Q: How does a small protein hold on to a site made of β-strands and loops, where backbone groups need hydrogen-bond partners and greasy side chains need cover? The target is a bacterial CooT family nickel-binding protein, and the design is a 73-residue minibinder.

Target sequence: MCLANIYQSGRAGKPLVKSVAYLRINGNRIVAENLTGETEVMQAKINEIDFMNSDVFVDELAPESSKYGIEERK

Starting binder: QNKSSAVYFFIMHLFQHIQEGREIMKKKGKEEEFEKLVREINPEILEPIKKGDEEEAMKAAEKAMDRIAKIVD

Modelled complex:
């Protein structure tokens, strides 16, 4: 059974998504689904694909855009 | 919006196709030739994926599977 793992480039070697059976790409939105129907949605760009090892490396786009100035809580 | 899911199919098919072709070429003692082909195929598929051009990525993946089928034949 050939499944892909998705990793974030530059972070410690834990996969972001493991055992991906279906991968949908729409612009900067990636939807990864495993064989049990579980899905993971991420905003990321594909950086590299290692076809020999079935690894996909992405650069996750910053979900931190909200870190600036929405509410100032202490 | 019921857009095509073809992109996810080509990736899984391509990974499986590459594994099968690698095993065939390995038995023939030609694994290096197969690896050269995969290195050529990689940017042809990766570039459209990076652009988000789903149709181009799917076409490149199908073309790559055809090239793999020919080399293992």
């Amino acid at each position: 059974m050939c499944l892909a793992n998705i990793y974030q480039s530059g972070r410690a070697g834990k996969p972001l998504v493991k055992s991906v059976a279906y991968l949908r790409i729409n612009g900067n939105r990636i939807v990864a689904e495993n064989l049990t129907g579980e899905t993971e949605v991420m905003q990321a760009k594909i950086n590299e694909i290692d076809f020999m090892n079935s690894d996909v490396f992405v650069d996750e786009l910053a979900p931190e855009s909200s870190k600036y100035g929405i509410e100032e809580r202490k | 919006q019921n857009k095509s899911s073809a992109v996810y199919f080509f990736i899984m098919h391509l990974f499986q196709h590459i594994q099968e072709g690698r095993e065939i070429m390995k038995k023939k003692g030609k694994e290096e030739e197969f690896e050269k082909l995969v290195r050529e195929i990689n940017p042809e598929i990766l570039e459209p994926i990076k652009k988000g051009d789903e149709e181009e990525a799917m076409k490149a993946a199908e073309k790559a599977m055809d090239r793999i089928a020919k080399i293992v034949d």

A: The binder starts with a short strand against target Y22 to I25 and two helices around target F51. All structures and binding effects here are computed, not measured.

Q: Each step is compared with the current lead, the best design so far. What does F15L+N42D do to the starting binder?

A: It ranks lower. Binder F15 touched target A4, I49, F51 and S54, while N42 hydrogen-bonded to the backbone of target I49. The variant cannot be placed reliably, so the cause is unclear.

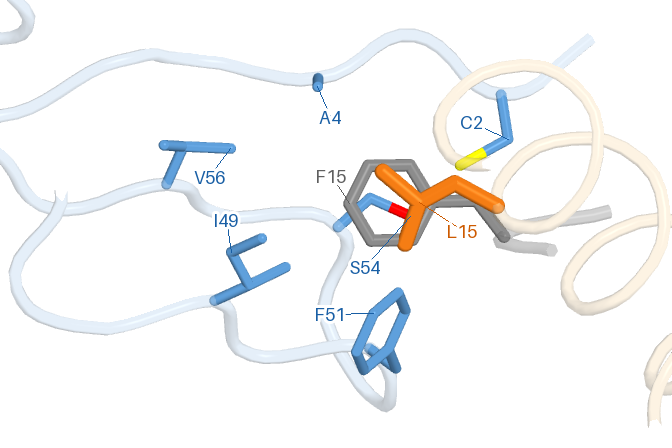
F15L near target A4, I49, F51 and S54, with the old side chain gray, the new one orange and target residues blue. The close-ups each come from a single predicted structure, whose polar contacts are dashed; the discussion ignores those that don't recur across predictions.

Q: What about S5G+L14I+N42D?

A: Predicted binding is unchanged. Binder position 5 has no steady contact either way, and I14 and D42 still touch target F51. D42 loses the hydrogen bond to target I49, which suggests that this bond is dispensable here.

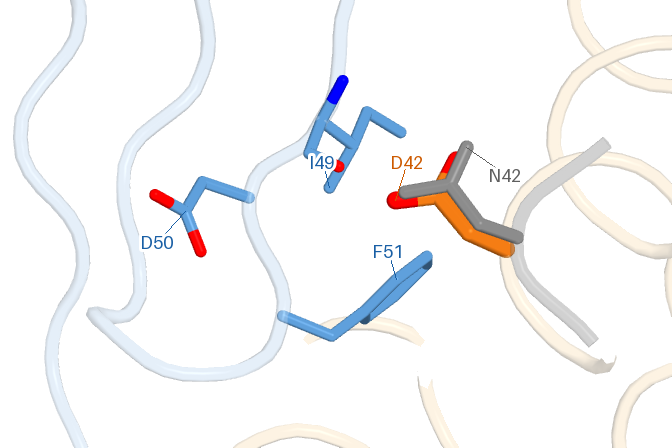
N42D beside target I49, D50 and F51.

Q: And Y8K+N42D?

A: It ranks about the same. Binder K8 loses tyrosine's backbone bond to target L23 and forms a salt bridge with target E33, but sits near the positive target R24. D42 bonds to the backbone of target F51, yet approaches the negative target D50. Gains and penalties may cancel.

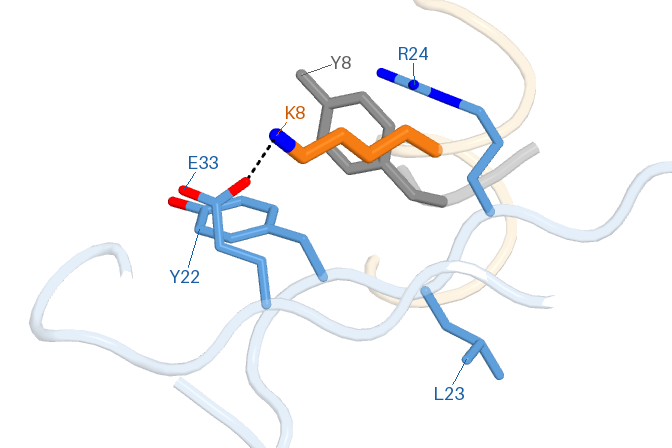
Y8K with target Y22, L23, R24 and E33.

Q: How does F15Y+L46R+I49V fare?

A: Predicted binding is greatly reduced, and no dependable pose emerges. The original residues covered a largely nonpolar surface including target I46, I49 and F51. Adding a hydroxyl and a charge while shortening a side chain plausibly suits it poorly.

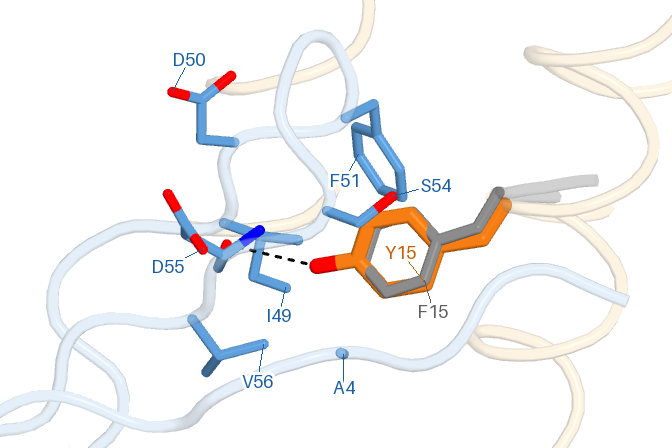
F15Y among target A4, I49, F51 and S54.

Q: What happens with F9L+L46F+K50R?

A: It ranks lower. Binder F9 lay against target Y22, L46 against target E48 and I49, and K50 bonded to the backbone of target N47. The new arrangement is too uncertain to show which replacement matters.

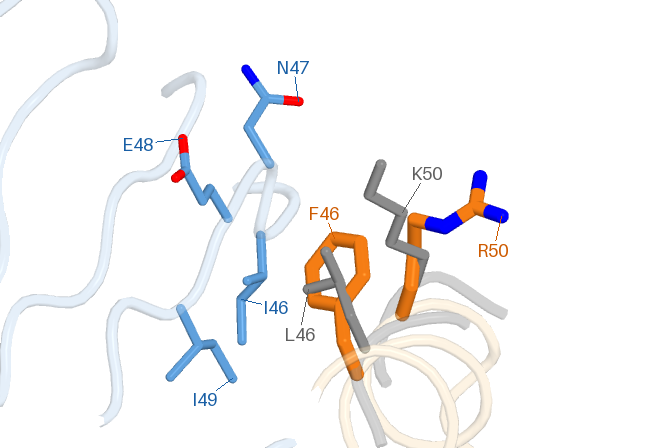
L46F+K50R beside target I46, N47, E48 and I49.

Q: And with F9L+L14I+N42S?

A: It ranks far higher and becomes the current lead. Where F9 touched target Y22, L9 makes a backbone hydrogen bond with target L23. Binder V7 now pairs with the backbone of target I25, F10 takes over target Y22, and A6 reaches target N26. I14 and S42 stay on target F51, though S42 lacks asparagine's hydrogen bond.

Target L23 originally paired with binder Y8, so the strand appears to slip into a better register. No single replacement can take the credit, and F9L also appeared in the lower-ranking previous step.

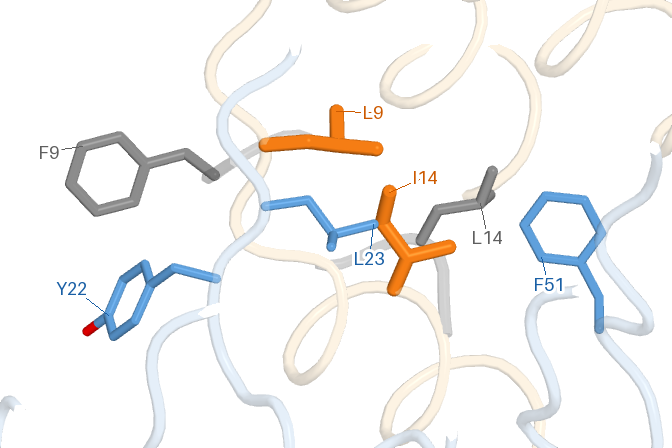
F9L+L14I with target Y22, L23 and F51.

Q: From that lead, what does A6E+I11L+K50L do?

A: It is predicted to impair binding. E6 gains a salt bridge with target R24, but L11 loses packing against target A21 while keeping its backbone bond. L50 trades the bond to target N47 for contact with target I46. Either loss could outweigh the gains.

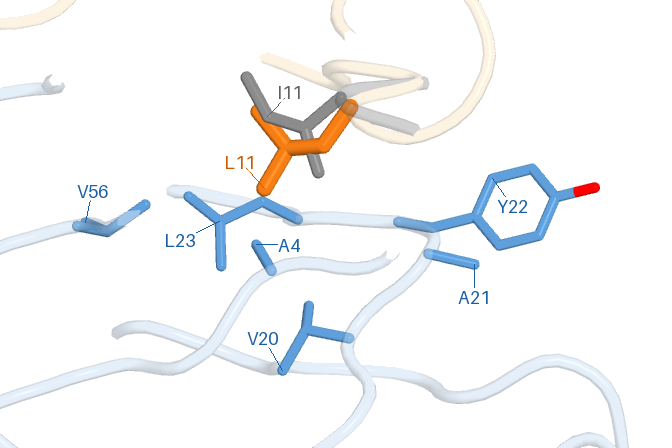
I11L near target A4, V20, A21 and L23.

Q: What about F10M+M12L+F15Y?

A: It ranks far lower, with no trustworthy pose. Binder F10 covered target Y22, and M12 nestled among target M1, L3, A21 and L35. Both variants containing F15Y fall sharply, hinting that its hydroxyl is unwelcome near target F51, though other replacements accompany it each time.

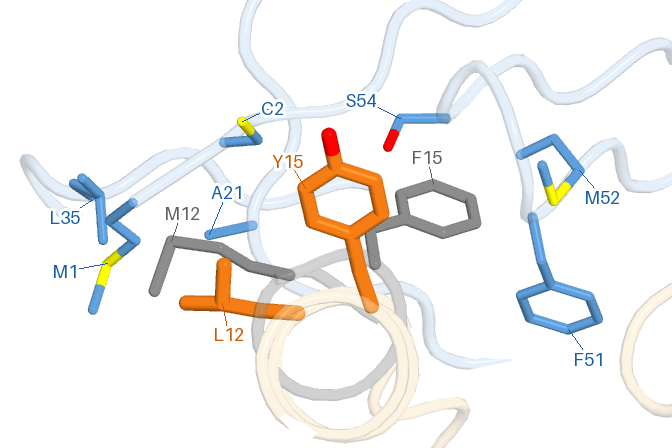
M12L+F15Y with target M1, A21, L35 and F51.

Q: And A6E+M12K?

A: Predicted binding holds level, although E6 again forms a salt bridge with target R24. K12 keeps methionine's contacts, probably because lysine's long hydrocarbon stem can pack similarly while its charge stays exposed.

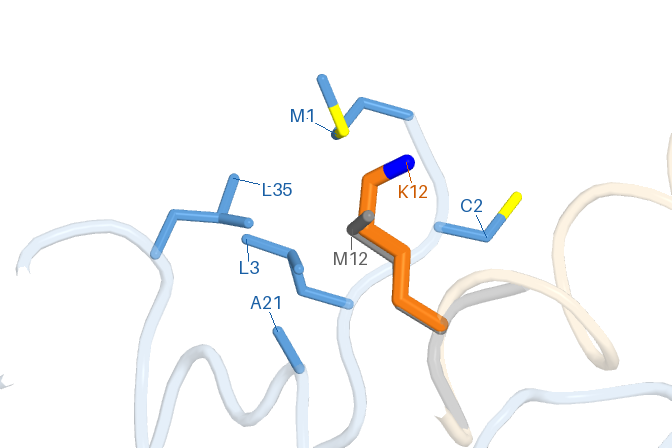
M12K among target M1, L3, A21 and L35.

Q: How does A6E+F15L compare?

A: Predicted binding is improved, and both replacements carry forward. E6 adds contact with target R24. L15 keeps target A4, F51 and S54 but exchanges target I49 for C2. Binder L9 now packs against target L23, and I11 against target A4 and V20.

The smaller leucine may let its neighbors settle closer. F15L ranked lower alongside N42D in the starting binder, so any benefit seems to depend on context.

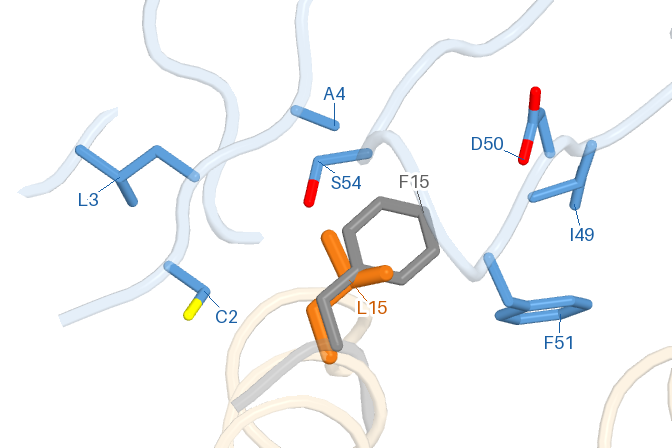
F15L near target C2, A4, F51 and S54.

Q: What comes of Y8F+F10P+K50L?

A: This ranks higher and becomes the current lead. F8 retains target Y22 and R24, and P10 retains target Y22. L50 gives up the bond to target N47 to lie against target K45 and I46, while binder S42 gains a backbone partner in target I49.

Proline may stiffen the junction of strand and helix, and leucine may add useful nonpolar cover. Neither effect is isolated, and K50L was also part of a lower-ranking combination.

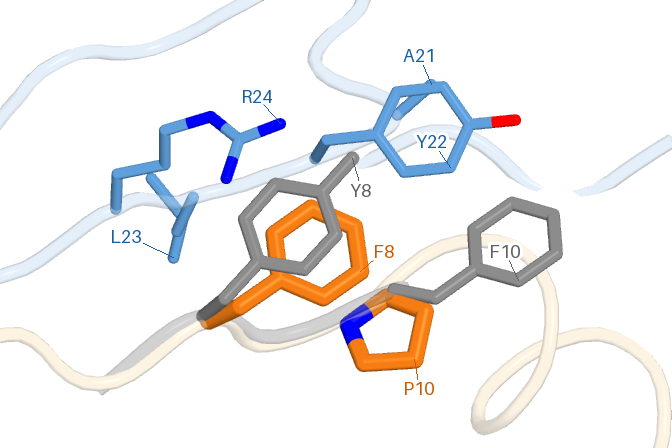
Y8F+F10P along target A21, Y22, L23 and R24.

Q: What about P10N+I11L+M12Y?

A: The ranking is about the same. N10 still touches target Y22, and Y12 keeps methionine's partners, suggesting tolerance at both positions. L11 shifts its packing from target A4, V20 and A21 to L23, with no net cost in this combination.

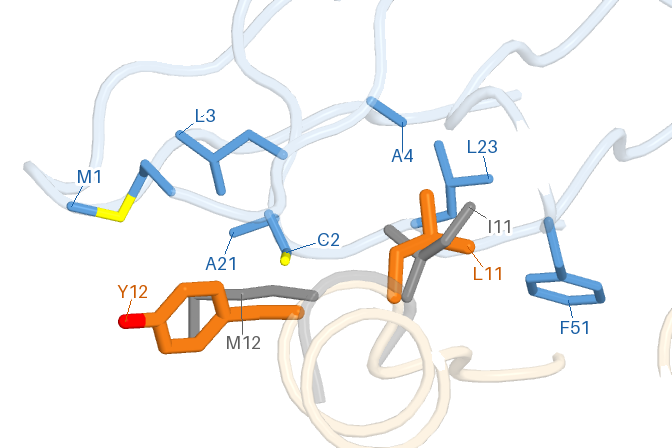
I11L+M12Y with target M1, L3, A4, A21 and L23.

Q: And M12K+Q19K?

A: Predicted binding is unchanged. K12 again preserves its contacts, and K19 touches target C2 as glutamine did. Binder R22 loses its hydrogen bond to the backbone of target M52 without an evident penalty.

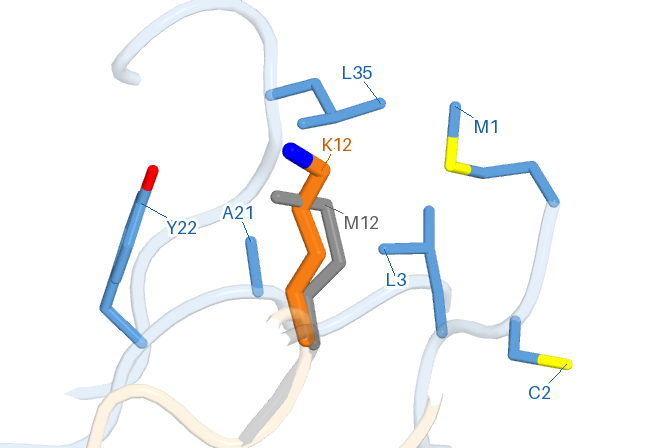
M12K beside target M1, L3, A21 and L35.

Q: What does L9K+E35Q+L50I do?

A: It ranks far lower, and the binder shifts on the target. K9 loses the backbone bond to target L23 and brings positive charge near target R24, while binder V7 unpairs from target I25. Q35 keeps target M52, but I50 only grazes target I46 and N47. Repulsion disrupting the strand is a plausible cause, perhaps compounded by looser helix packing.

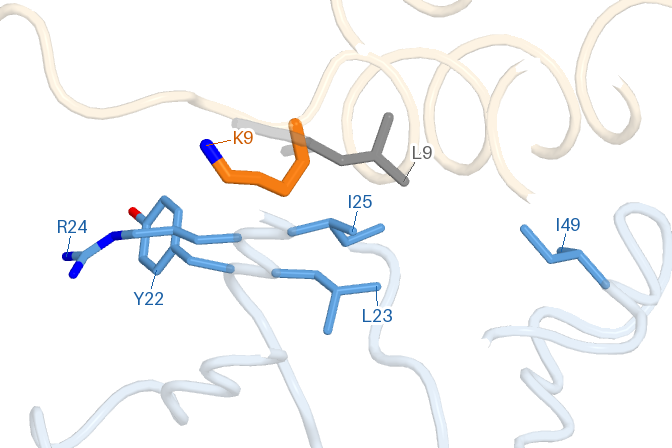
L9K near target L23, R24 and I25.

Q: How about L9K+I11V+I18L?

A: Predicted binding is sharply reduced, and the new contacts cannot be assigned with confidence. In the lead, L9 holds target L23, I11 meets target A4, V20 and A21, and I18 touches target F51. L9K is the suspect shared with the previous step.

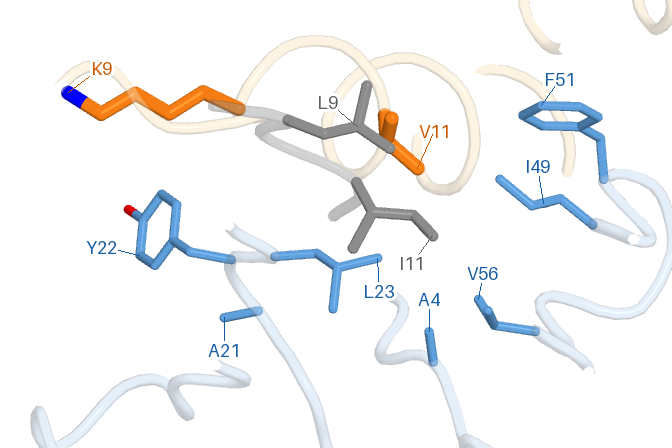
L9K+I11V with target A4, A21, Y22 and L23.

Q: And L9Q+L15I+S42F?

A: It ranks far lower, without a reliable pose. Glutamine puts a polar group where L9 met target L23, isoleucine moves the branch where L15 met target A4, and phenylalanine adds bulk where S42 bonded to target I49. Any of these could spoil the fit.

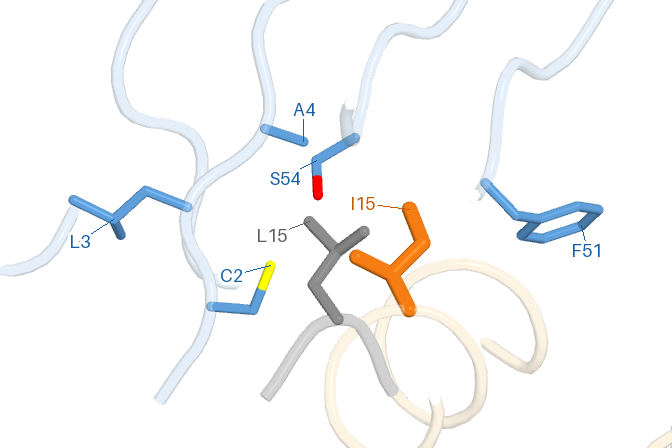
L15I among target C2, L3, A4, F51 and S54.

Q: What is the effect of S5D+V7F+I11L?

A: It is predicted to impair binding. Binder position 5 stays peripheral, and F7 adds packing to its backbone bond with target I25. L11 again gives up packing on target A4, V20 and A21 for L23. Isoleucine may fit better, though one variant containing I11L held level.

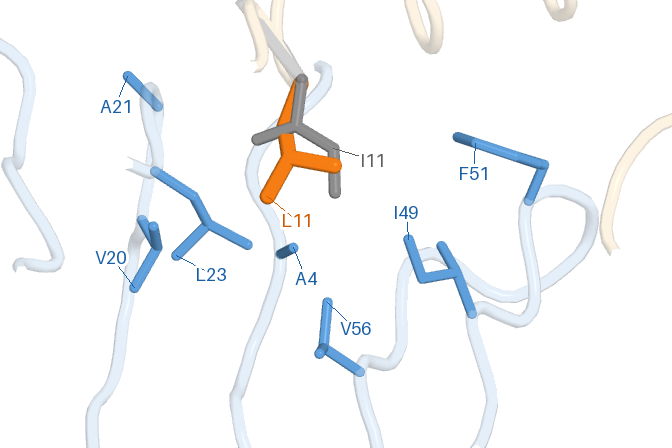
I11L beside target A4, V20, A21 and L23.

Q: What about Q19M+E35L+I49V?

A: It ranks lower. The replaced residues keep their respective partners, target C2, M52 and I25, so their contacts don't explain the drop. Binder I11 loses packing on target A4, V20 and A21, which may point to an indirect effect.

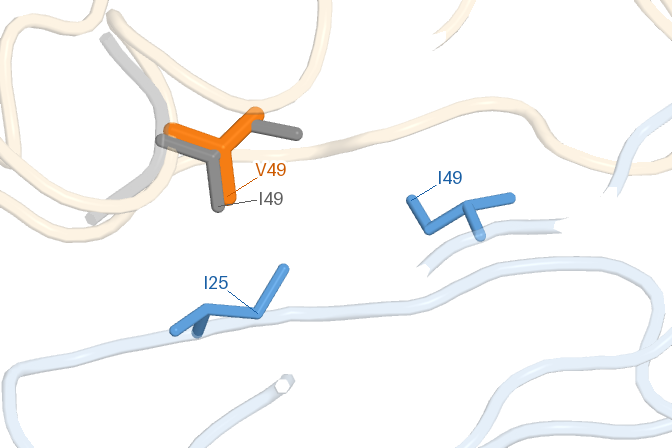
Binder I49V near target I25 and I49.

Q: And L9S+E35D+R39Y?

A: Predicted binding is greatly reduced. D35 keeps target M52 and Y39 gains it, but S9 merely brushes target L23 and I25. The backbone bonds from binder positions 7 and 9 disappear, and F8 leaves target Y22. Serine is probably too small and polar to anchor the strand.

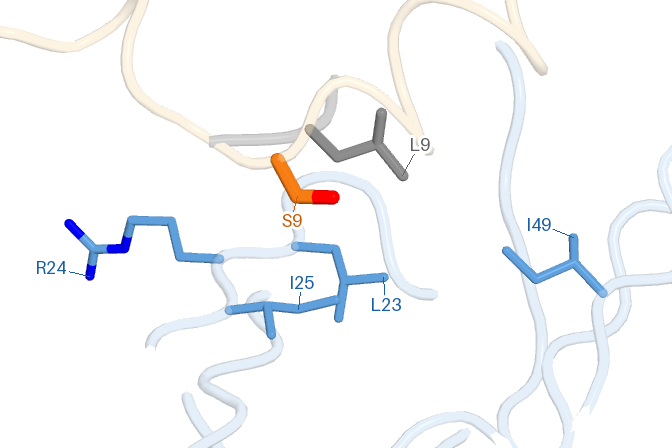
L9S with target L23, R24 and I25.

Q: Which design is best overall?

A: The lead carrying A6E+Y8F+F9L+F10P+L14I+F15L+N42S+K50L ranks far higher than the start, and its interface is confidently predicted.

Final binder: QNKSSEVFLPIMHILQHIQEGREIMKKKGKEEEFEKLVREISPEILEPILKGDEEEAMKAAEKAMDRIAKIVD

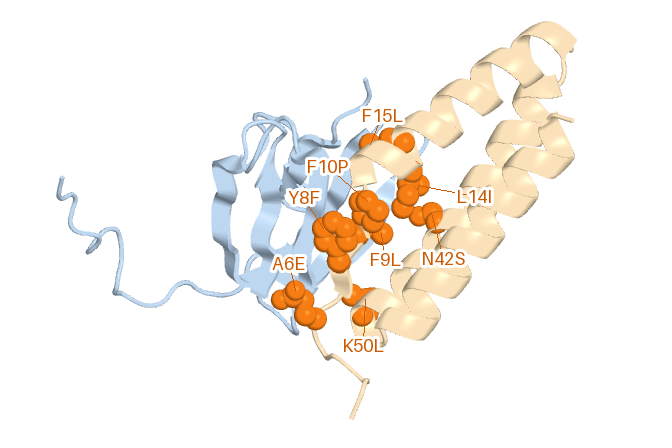
The whole final complex, with the target pale blue, the binder pale orange and side chains that differ from the start as orange spheres.

Q: What does this target want from a binder?

A: The predictions favor backbone pairing supported by well-fitted nonpolar side chains. Binder V7 and L9 pair with target I25 and L23, while I11 and M12 bond to target A21. Leucine is favored at binder position 9, since every combination putting lysine, glutamine or serine there ranks far lower.

In the helices, the favored design sets I11 and L15 against target A4 and surrounds target F51 with I14, L15, I18, V38, I45 and a small S42. Binder L46, I49 and L50 extend the aliphatic cover over target I25, I46 and I49. Binder positions 10 and 12 look more permissive, with proline or asparagine at the first and methionine, lysine or tyrosine at the second.

The predictions argue against polar residues at binder position 9 and, more tentatively, tyrosine at 15 or changes that pull I11 from its partners. An added salt bridge does not reliably raise the rank. Because the replacements come in groups, these preferences remain inferences.